The target is coenzyme PQQ synthesis protein D from Thioclava sp. SK-1, a small protein from the pathway that makes the redox cofactor PQQ; the chain used here may be only one domain of it. The binder is a nanobody, a single antibody domain that usually reaches its target through three loops, CDR1, CDR2 and CDR3. Residues are numbered sequentially along each chain, not by an antibody scheme.

Target sequence: MIAGADIPVVPRGVRVHWDRVREGWVLLGPERAITLDPIAHAIMTEIDGARSFDQIVAALAEKYQAPAAEIAKDSAGFLTALLNRRFLETAR

Starting design: QVQLQESGGGLVQAGGSLRLSCAASGNTSSLGPMGWYRQAPGKEREFVAAIMRAGPAAYADSVKGRFTISRDNAKNTVYLQMNSLKPEDTAVYYCASNHYAYWGQGTQVTVSS

In silico complex, binder last:
Amino acid sequence: MIAGADIPVVPRGVRVHWDRVREGWVLLGPERAITLDPIAHAIMTEIDGARSFDQIVAALAEKYQAPAAEIAKDSAGFLTALLNRRFLETAR
Amino acid sequence: QVQLQESGGGLVQAGGSLRLSCAASGNTSSLGPMGWYRQAPGKEREFVAAIMRAGPAAYADSVKGRFTISRDNAKNTVYLQMNSLKPEDTAVYYCASNHYAYWGQGTQVTVSS
């Protein structure tokens, strides 16, 4: 489970990419890709390797004019799934 | 572990409406975004709509204005209201959660002309 002070980072060899053939965003890894729906893509664009999870949640809550607590649950579920699949890491 | 179960599919004439439901069960306390995807015969699975726990929703261009996604967080259930259905909406509709981490078994929607 991602914690508020964790700093998520997209690992080397992983990147967000526009797939022109499928007309959609993907998260490209070394051996496979996963599709990013527009919500997943919006969360990914806030990950810069510098801001903490709490800071990312605050930015998304402001962007969507939505309660930060609910944004945190949305983002934690998604990012924890990416951590488990090794498409995301945390900095110490 | 989360289990997703779709319901509400069926046969409908063009111009008609259907409402799909997807109920989540199991370890649902940390459910994030939920959404609907569809796959027509011979085609790749495509995004239809998704909704955040916080409320914001997104739609594929092909369904904007016709489909509305909603969710009831207390029931861990997401809904897809499909209006003005067209034969090209014919597909198996799948519910998914947490960015493809969990998938349902699918429900068939068939729109006759």

Everything here, structures and binding effects alike, comes from computer modelling; nothing has been measured.

In the starting model, the nanobody sits on a mostly helical face of the target. The middle of that face is greasy, with Ile39, Ala40, Ile43, Tyr64, Ile71 and Phe78, and charged residues line its edge: Glu70, Lys73 and Asp74 on one side, Arg22 and Asp37 elsewhere.

CDR2 does much of the work. Binder Met52 lies against target Ile39, Tyr64 and Asp74. Binder Arg53 forms a salt bridge with target Glu70, and its backbone hydrogen-bonds to Asp74, though its charge also sits near that of Lys73. Binder Pro56 rests on Tyr64 and Ala58 on Pro38. From CDR1, Pro33 touches Ile39 and Asp74. In CDR3, His99 hydrogen-bonds to the backbone of Thr35 and contacts Leu36, Ala40 and Phe78, while Tyr100 leans on Thr35. The framework helps too: Tyr37 hydrogen-bonds to Asp37, and Glu44 pairs with Arg22.

## Step 1: CDR1 meets CDR2

Would the Ser30Lys + Met52Leu + Arg53Asp variant outcompete the incumbent, here the starting design, for the target? No, plausibly it would lose by a wide margin, so the starting design stays.

Binder Ser30 only grazes target Met1, Lys73 and Gly77, but Met52 and Arg53 are both central to the modelled contact. With all three mutations in place, the model no longer offers a placement worth reading, so the new contacts are unknown. One likely contributor is charge: Asp53 would put a negative group where Arg53 had been pairing with negative Glu70. The three mutations were not separated.

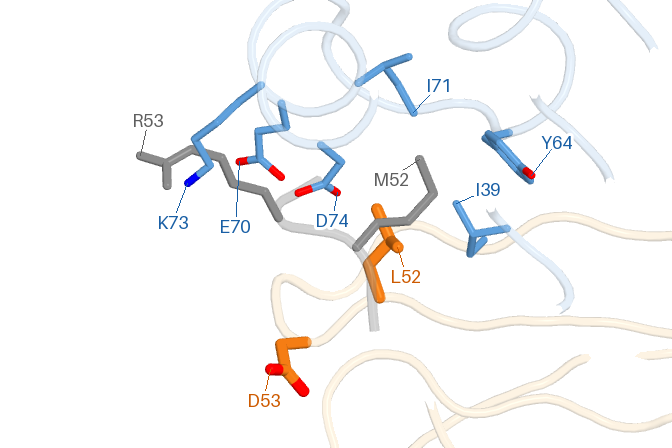
Met52Leu and Arg53Asp, with the old side chains in gray, the new ones in orange and target residues Ile39, Tyr64, Glu70, Ile71, Lys73 and Asp74 in blue. In every panel, a dashed line is a polar contact in that particular model; the description keeps to bonds found in a majority of the models.

## Step 2: Smaller side chains in play

Is the binding of the nanobody to the target lower or higher after Ala58Ser + His99Ser? Higher, by the model's prediction, and both mutations are carried forward.

Binder Ser58 stays on target Pro38, just as Ala58 did. The visible change is in CDR3. His99 gives up its hydrogen bond to the Thr35 backbone and its contacts with Leu36 and Ala40. Ser99 keeps only Phe78, while its backbone gains a hydrogen bond to Arg85. On paper that is a smaller footprint, so the contacts don't explain the predicted gain, and the pair can't be split.

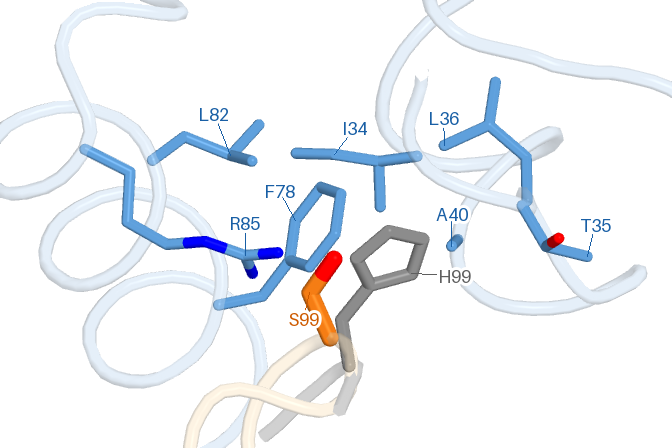
His99Ser in CDR3, near target residues Ile34, Thr35, Leu36, Ala40, Phe78, Leu82 and Arg85.

## Step 3: CDR2 and the tip of CDR3

Should Pro56Val + Ser99Arg be considered a gain-of-binding variant? No, it is predicted to lose binding, and the incumbent from step 2 stays.

Binder Val56 still rests on target Tyr64, as Pro56 did. Arg99 behaves quite differently from Ser99: it turns to Thr35, touching it and hydrogen-bonding both to the residue and to its backbone, while the contact with Phe78 and the backbone hydrogen bond to Arg85 disappear. A plausible reading is that a charged side chain is poorly suited to a spot beside greasy Phe78, even when it finds hydrogen bonds nearby. Val56 may also contribute.

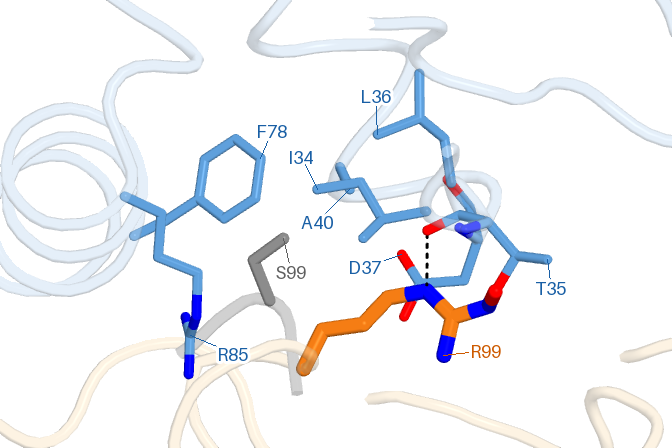
Ser99Arg in CDR3, with target residues Ile34, Thr35, Leu36, Asp37, Ala40, Phe78 and Arg85.

## Step 4: Two positions in CDR2

What is the likely consequence of Pro56Arg + Ser58Ile for target engagement? Probably much weaker engagement, so neither mutation is kept.

Binder Ile58 holds on to target Pro38 and adds Ile39, which looks helpful by itself. Arg56 has only a light brush with Ile39 and Tyr64, where Pro56 had rested properly on Tyr64. Elsewhere, binder Tyr100 picks up Leu36 and Ala54 lets go of Ile71. The weak spot may be Arg56, whose charge gains no partner in the model. Even so, the contacts don't account for so large a predicted drop.

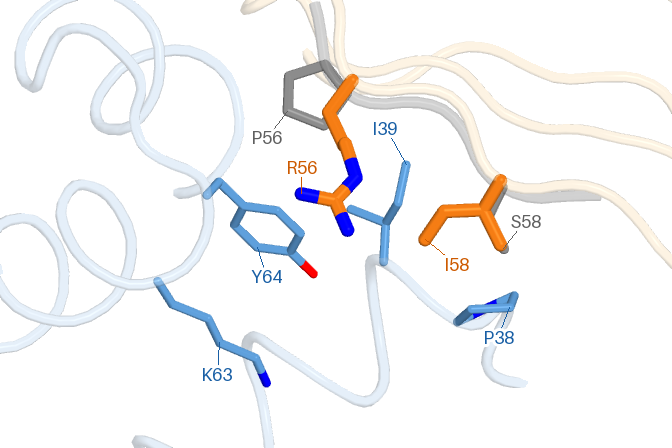
Pro56Arg and Ser58Ile in CDR2, with target residues Pro38, Ile39, Lys63 and Tyr64.

## Step 5: CDR2 and CDR3 change together

Up, down, or flat: binding after Met52Leu + Ser99Phe + Tyr100Arg? Down, and steeply, by prediction; the incumbent is unchanged.

In that incumbent, binder Met52 covers target Ile39, Tyr64, Ile71 and Asp74, Ser99 sits by Phe78, and Tyr100 contacts and hydrogen-bonds to Asp37. The model can't settle on a reliable arrangement for the triple variant, so there are no new contacts to compare. Nothing here shows which mutation is at fault, or whether the trouble lies in the combination.

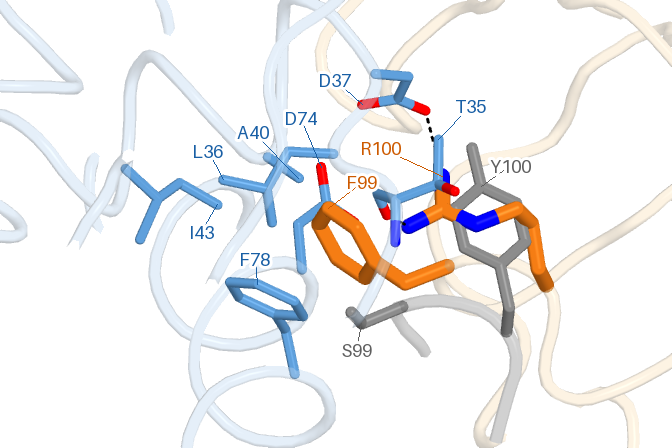
Ser99Phe and Tyr100Arg in CDR3, with target residues Thr35, Leu36, Asp37, Ala40, Ile43, Asp74 and Phe78.

## Step 6: Position 52 again, with position 100

Would the Met52Trp + Tyr100Arg variant outcompete the incumbent for the target? Yes, plausibly it would, and it becomes the new incumbent.

Binder Trp52 keeps every target contact Met52 had and adds Ile43. Arg100 swaps Tyr100's interaction with Asp37 for contact with Ile34 and a hydrogen bond to Thr35. Around them, binder Ala50 now meets Ile39, Arg53 forms a salt bridge with Asp74, and Asn98 hydrogen-bonds to Asp37. Ala54 loses its contact with Ile71 and its backbone hydrogen bond to Asp74. The broad aromatic surface of Trp probably suits this greasy patch, though Arg100 came along and may share in the gain.

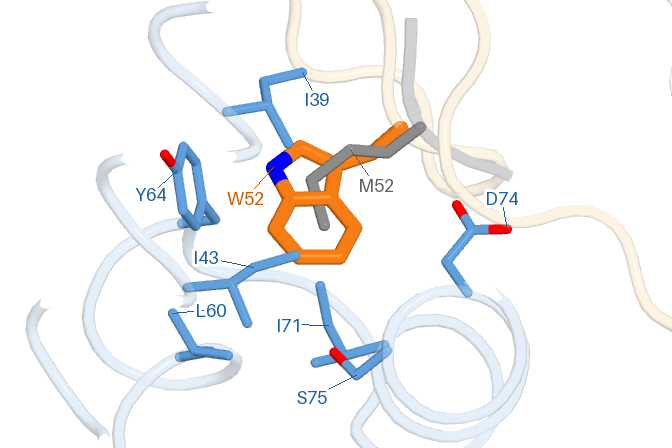
Met52Trp in CDR2, with target residues Ile39, Ile43, Leu60, Tyr64, Ile71, Asp74 and Ser75.

## Step 7: One aromatic for another, plus CDR1

Is binding lower or higher after Gly32Arg + Trp52Phe? Much lower, the model predicts, and the incumbent holds.

Binder Gly32 sits at the margin, just reaching target Asp74, Gly77 and Phe78. Trp52 is at the center of the greasy patch. The variant has no dependable modelled pose, so its contacts can't be read. Phe is aromatic as well but smaller than Trp, and may fill less of the patch. Equally, a long charged Arg in place of Gly could be what upsets the loop.

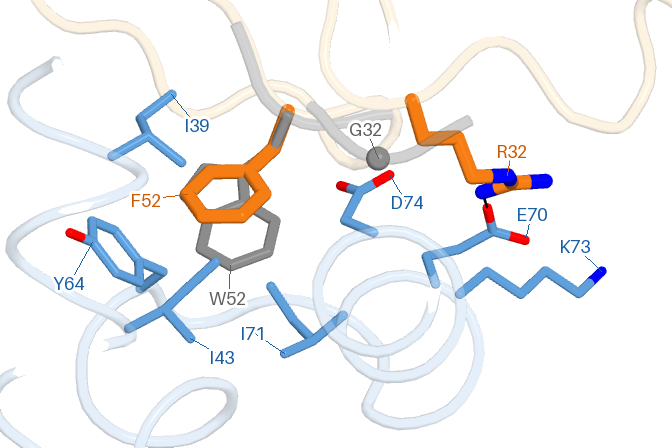
Trp52Phe and Gly32Arg, with target residues Ile39, Ile43, Tyr64, Glu70, Ile71, Lys73 and Asp74.

## Step 8: Small greasy swaps

Should Pro56Leu + Ser99Ala be considered a gain-of-binding variant? No, it is predicted to lose a great deal of binding, and the incumbent stays.

The mutated positions look healthy. Binder Leu56 still rests on target Tyr64; Ala99 keeps Phe78 and the backbone hydrogen bond to Arg85, and adds Leu82. The differences lie elsewhere: binder Arg53 trades its salt bridge with Asp74 for one with Glu70, Ala54 leaves Glu70, and Asn98 no longer leans on Asp37. These shifts are modest, and the contacts don't explain a loss of this size.

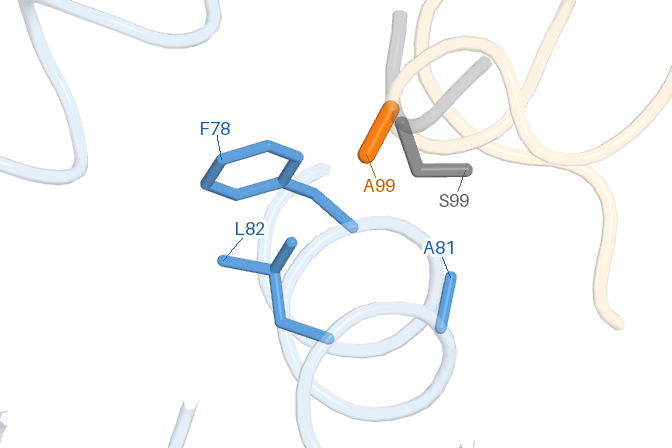
Ser99Ala in CDR3, with target residues Phe78, Ala81 and Leu82.

## Step 9: Three positions across two loops

What is the likely consequence of Trp52Thr + Ala54Ile + Arg100Tyr for target engagement? Probably far weaker engagement, and all three mutations are dropped.

Before the change, binder Trp52 covers target Ile39, Ile43, Tyr64, Ile71 and Asp74, Ala54 touches Glu70, and Arg100 reaches Ile34 and Thr35. Afterward the modelled pose is too uncertain to interpret. Thr is much smaller than Trp and has no aromatic ring, so it would probably leave much of the greasy patch uncovered. The other two mutations can't be cleared of blame.

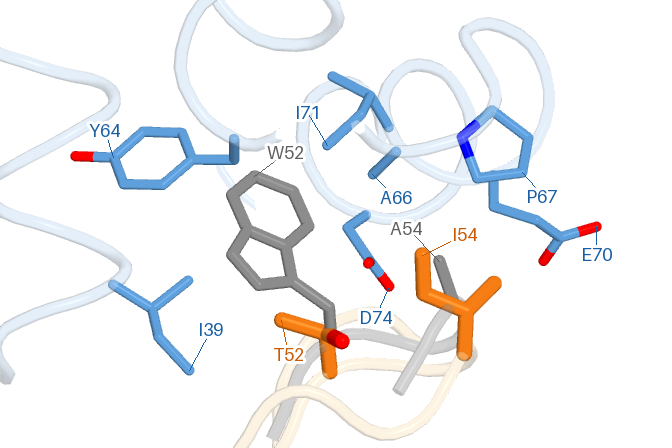
Trp52Thr and Ala54Ile in CDR2, with target residues Ile39, Tyr64, Ala66, Pro67, Glu70, Ile71 and Asp74.

## Step 10: CDR1 and CDR3

Up, down, or flat: binding after Ser30Asn + Ser99Phe + Ala101Gln? Up, by prediction, and this triple variant becomes the incumbent.

Binder Phe99 reaches well beyond Ser99, covering target Ile39, Ala40, Ile43, Asp74 and Phe78, although the backbone hydrogen bond to Arg85 goes. Asn30 merely skims Lys73, and Gln101 has no lasting contact. Nearby, the backbone of binder Ser29 gains a hydrogen bond to Lys73, and Arg53 now pairs with both Glu70 and Asp74. Tyr37 and Asn98 let go of Asp37. The large greasy ring of Phe99 is the likeliest source of the gain, but the mutations weren't tested apart.

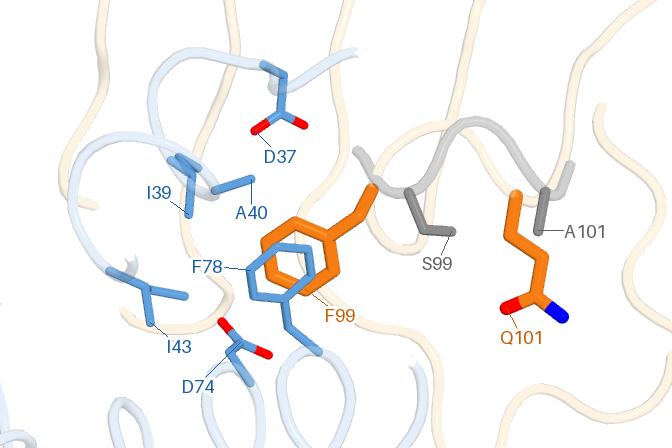
Ser99Phe and Ala101Gln in CDR3, with target residues Asp37, Ile39, Ala40, Ile43, Asp74 and Phe78.

## Step 11: Neighbors in CDR1

Would the Gly32Asp + Pro33Leu variant outcompete the incumbent for the target? No, plausibly it would lose heavily, so CDR1 stays as it was.

Binder Gly32 lies lightly beside target Asp74, and Pro33 rests on Ile39 and Asp74. The variant's pose can't be trusted, which leaves only chemistry to go on. Asp32 would bring a negative charge toward negative Asp74, a probable cost. Charge can't be the whole story at this position, though, since positive Arg32 also came with a predicted loss in step 7.

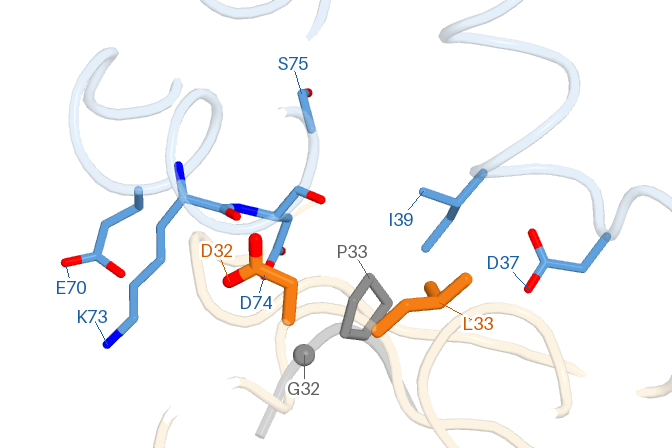
Pro33Leu and Gly32Asp in CDR1, with target residues Asp37, Ile39, Glu70, Lys73, Asp74 and Ser75.

## Step 12: Glycine in two loops

Is binding lower or higher after Asn30Gly + Arg53Gly? Far lower, according to the prediction, and the incumbent remains.

Binder Asn30 had little to lose, with just a glancing approach to target Lys73. Arg53 had much more: salt bridges with Glu70 and Asp74, contact with Glu70 and Lys73, and a backbone hydrogen bond to Asp74. The model gives no firm pose for the variant. Still, Gly has no side chain to carry a charge, so both salt bridges must go, which probably accounts for part of the loss.

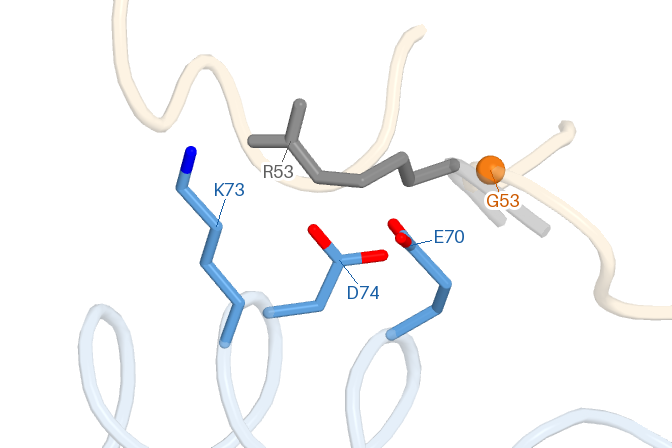
Arg53Gly in CDR2, with target residues Glu70, Lys73 and Asp74.

## Step 13: Side by side in CDR3

Should Phe99Tyr + Arg100Leu be considered a gain-of-binding variant? No, binding is predicted to be about neutral, and the incumbent is retained.

Binder Tyr99 keeps Phe99's contacts with target Ile39, Ala40, Ile43 and Phe78, and exchanges the contact with Asp74 for a hydrogen bond to that residue's backbone. Leu100 stays on Thr35, as Arg100 did, and adds Asp37. The likely reason for so little change is that Tyr is close to Phe in size and also aromatic. Two small opposing effects could also cancel.

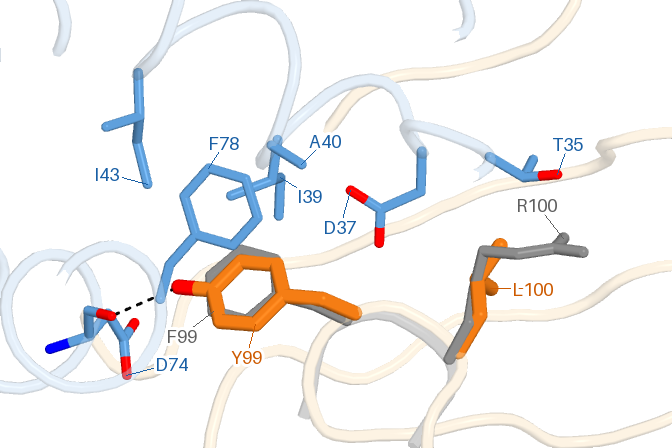
Phe99Tyr and Arg100Leu in CDR3, with target residues Thr35, Asp37, Ile39, Ala40, Ile43, Asp74 and Phe78.

## Step 14: Both big aromatics at once

What is the likely consequence of Trp52Arg + Ser58Phe + Phe99Lys for target engagement? Probably much weaker engagement, so the incumbent is kept.

Binder Trp52 and Phe99 share target Ile39, Ile43 and Asp74, and between them also cover Ala40, Tyr64, Ile71 and Phe78. Ser58 rests on Pro38. No convincing pose emerges for the variant. Replacing two greasy aromatics with two positive charges probably costs a lot on a greasy surface. What Phe58 does can't be told from this result.

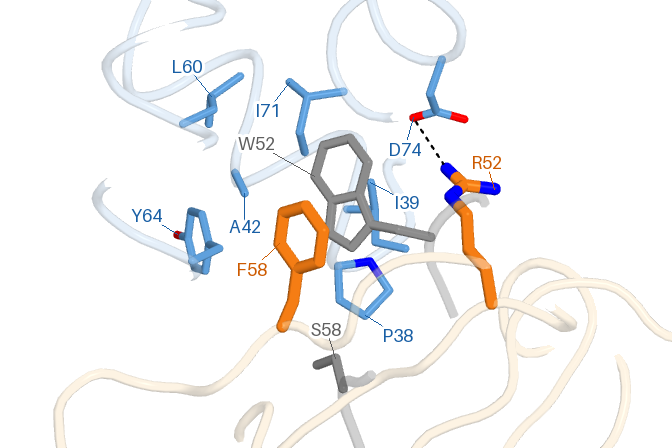
Trp52Arg and Ser58Phe in CDR2, with target residues Pro38, Ile39, Ala42, Leu60, Tyr64, Ile71 and Asp74.

## Step 15: A charge and a ring

Up, down, or flat: binding after Arg53Pro + Phe99Leu? Down, by a large predicted margin, and neither mutation goes forward.

Binder Arg53 holds its two salt bridges with target Glu70 and Asp74, and Phe99 covers the greasy center. The modelled placement of the variant is unreliable, so the contacts are silent on the cause. Pro53 can't carry the positive charge that pairs with those acidic residues, which probably hurts. Leu99 is greasy but lacks the ring, and its share of the loss is unknown.

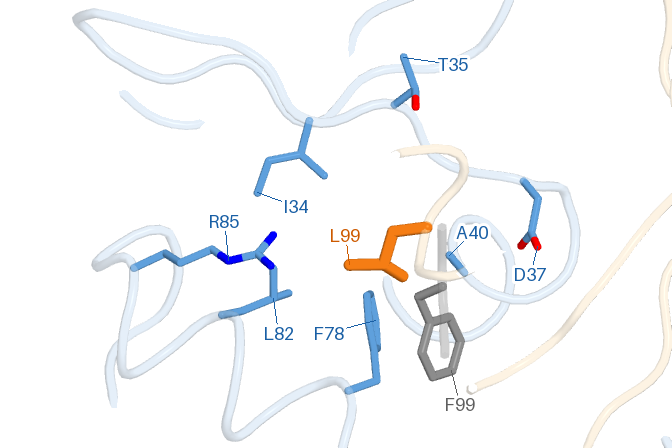
Phe99Leu in CDR3, with target residues Ile34, Thr35, Asp37, Ala40, Phe78, Leu82 and Arg85.

## Step 16: CDR1 with position 56

Would the Ser29Ile + Gly32Ser + Pro56Leu variant outcompete the incumbent for the target? No, plausibly it would lose badly, and the incumbent stands.

Some new contacts look attractive. Binder Ser32 hydrogen-bonds to target Asp74, and Leu56 touches Ile39 and Ile71 as well as Tyr64. But the whole nanobody shifts. Ile29 loses the backbone hydrogen bond to Lys73, Pro33 comes away from Ile39 and Asp74, and Ala50 leaves Ile39, while Trp52 picks up Asp37 and Ala40. The local gains probably don't repay the contacts lost in the move; which mutation drives it is unclear.

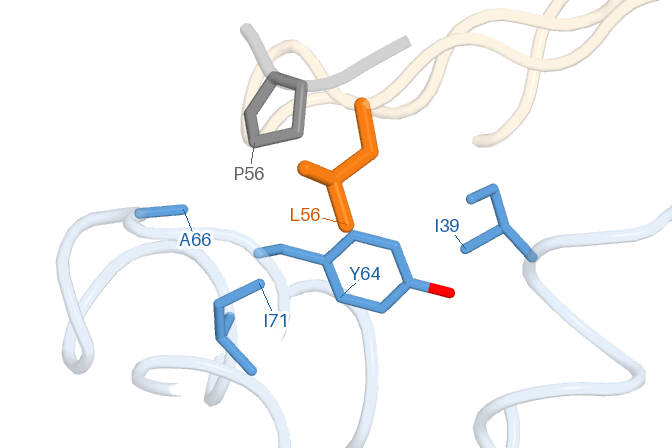
Pro56Leu in CDR2, with target residues Ile39, Tyr64, Ala66 and Ile71.

## Step 17: Larger side chains around the edge

Is binding lower or higher after Ser29Trp + Gly32Asn + Ile51Phe? Much lower, the model predicts, and the incumbent is unchanged.

Binder Ser29 contributes a backbone hydrogen bond to target Lys73, Gly32 sits lightly by Asp74, and Ile51 scarcely reaches Ile39. The variant yields no pose that can be relied on. All three mutations add bulk, and the loops may not have room for it, but the model doesn't show where a clash would be.

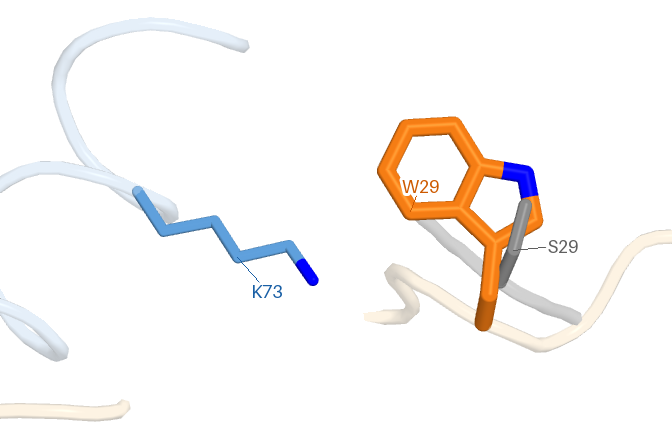
Ser29Trp in CDR1, with target residue Lys73.

## Step 18: A methyl group and a branched chain

Should Gly32Ala + Phe99Ile be considered a gain-of-binding variant? No, it is predicted to lose binding by a wide margin, and the incumbent stays.

Here the pose is readable. Binder Ala32 rests on target Asp74, and Tyr37 regains a hydrogen bond to Asp37. Ile99, however, keeps only Ala40 and Phe78, giving up Ile39, Ile43 and Asp74. Ile is greasy but smaller than Phe and has no ring, so it probably covers too little of the patch. Ala32 may add to the loss.

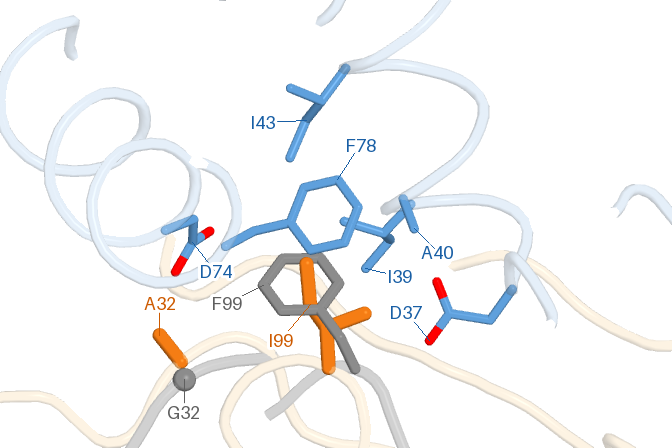
Phe99Ile and Gly32Ala, with target residues Asp37, Ile39, Ala40, Ile43, Asp74 and Phe78.

## Step 19: Positions 52 and 99 once more

What is the likely consequence of Trp52Ser + Phe99Arg for target engagement? Probably far weaker engagement, and the incumbent is kept.

Both mutations strike the aromatic pair that covers the greasy center of the target. No trustworthy pose comes back. A small polar Ser and a charged Arg are both poor substitutes for greasy rings, which is the probable reason, though the two effects can't be weighed separately.

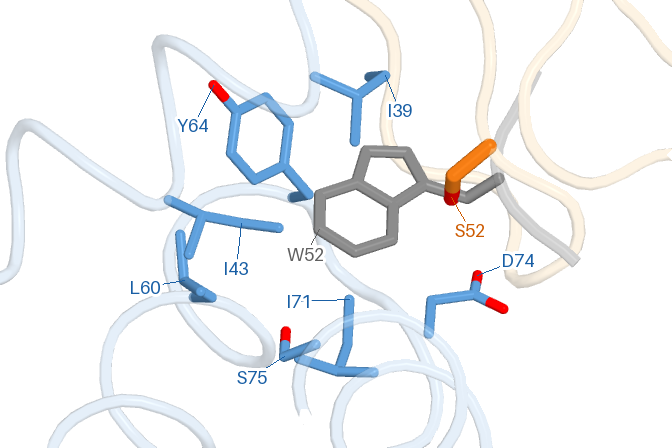
Trp52Ser in CDR2, with target residues Ile39, Ile43, Leu60, Tyr64, Ile71, Asp74 and Ser75.

## What this target wants from a binder

The best design overall is the variant from step 10. Compared with the start, it carries Ser30Asn + Met52Trp + Ala58Ser + His99Phe + Tyr100Arg + Ala101Gln, and it is predicted to bind far better, with a confidently modelled interface.

Final design: QVQLQESGGGLVQAGGSLRLSCAASGNTSNLGPMGWYRQAPGKEREFVAAIWRAGPASYADSVKGRFTISRDNAKNTVYLQMNSLKPEDTAVYYCASNFRQYWGQGTQVTVSS

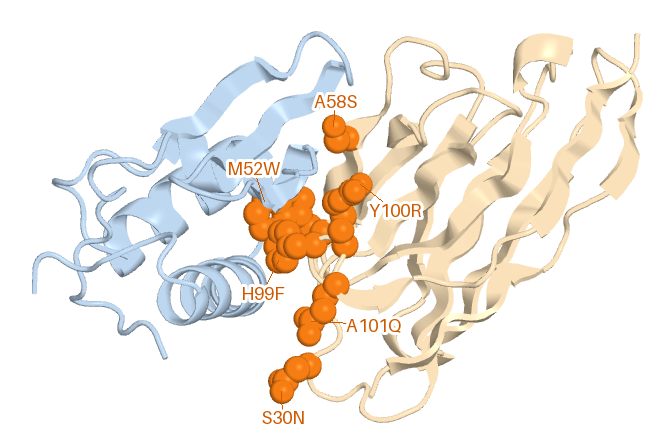
The whole final complex, with the target in pale blue, the binder in pale orange and the side chains that differ from the start as orange spheres.

The predictions favor large aromatic side chains over the greasy patch of target Ile39, Ala40, Ile43, Tyr64, Ile71 and Phe78. At binder position 52, Trp is the only replacement that came with a gain; Leu, Phe, Thr, Arg and Ser all appeared in losing combinations. At position 99, Phe or Tyr looks best once Trp52 is present. Ser also served for a while, but Ala, Leu, Ile, Lys and Arg came with losses. Phe99 itself appeared in a losing trio beside Leu52, so its value may depend on its neighbors.

Position 53 favors a positive charge. Arg pairs with target Glu70 and Asp74, and Asp, Gly and Pro all came with large predicted losses, never as lone mutations.

Around this core, caution pays. Gly32 lost in every combination that changed it, whether to Arg, Asp, Ser, Asn or Ala. Pro56 did no better as Val, Arg or Leu, even where contact with Tyr64 survived. Pro33 was changed only once, in a losing pair. Position 58 accepts Ser on target Pro38, while Ile and Phe came with losses. Position 100 looks more forgiving, since Arg and Leu both reach Thr35 and Leu arrived in a neutral pair.

What to avoid, then, is charge or lost bulk in the greasy center, a missing positive charge at position 53, and extra side chains at Gly32. Because no mutation was tested alone, each of these lessons is a lead to test one change at a time.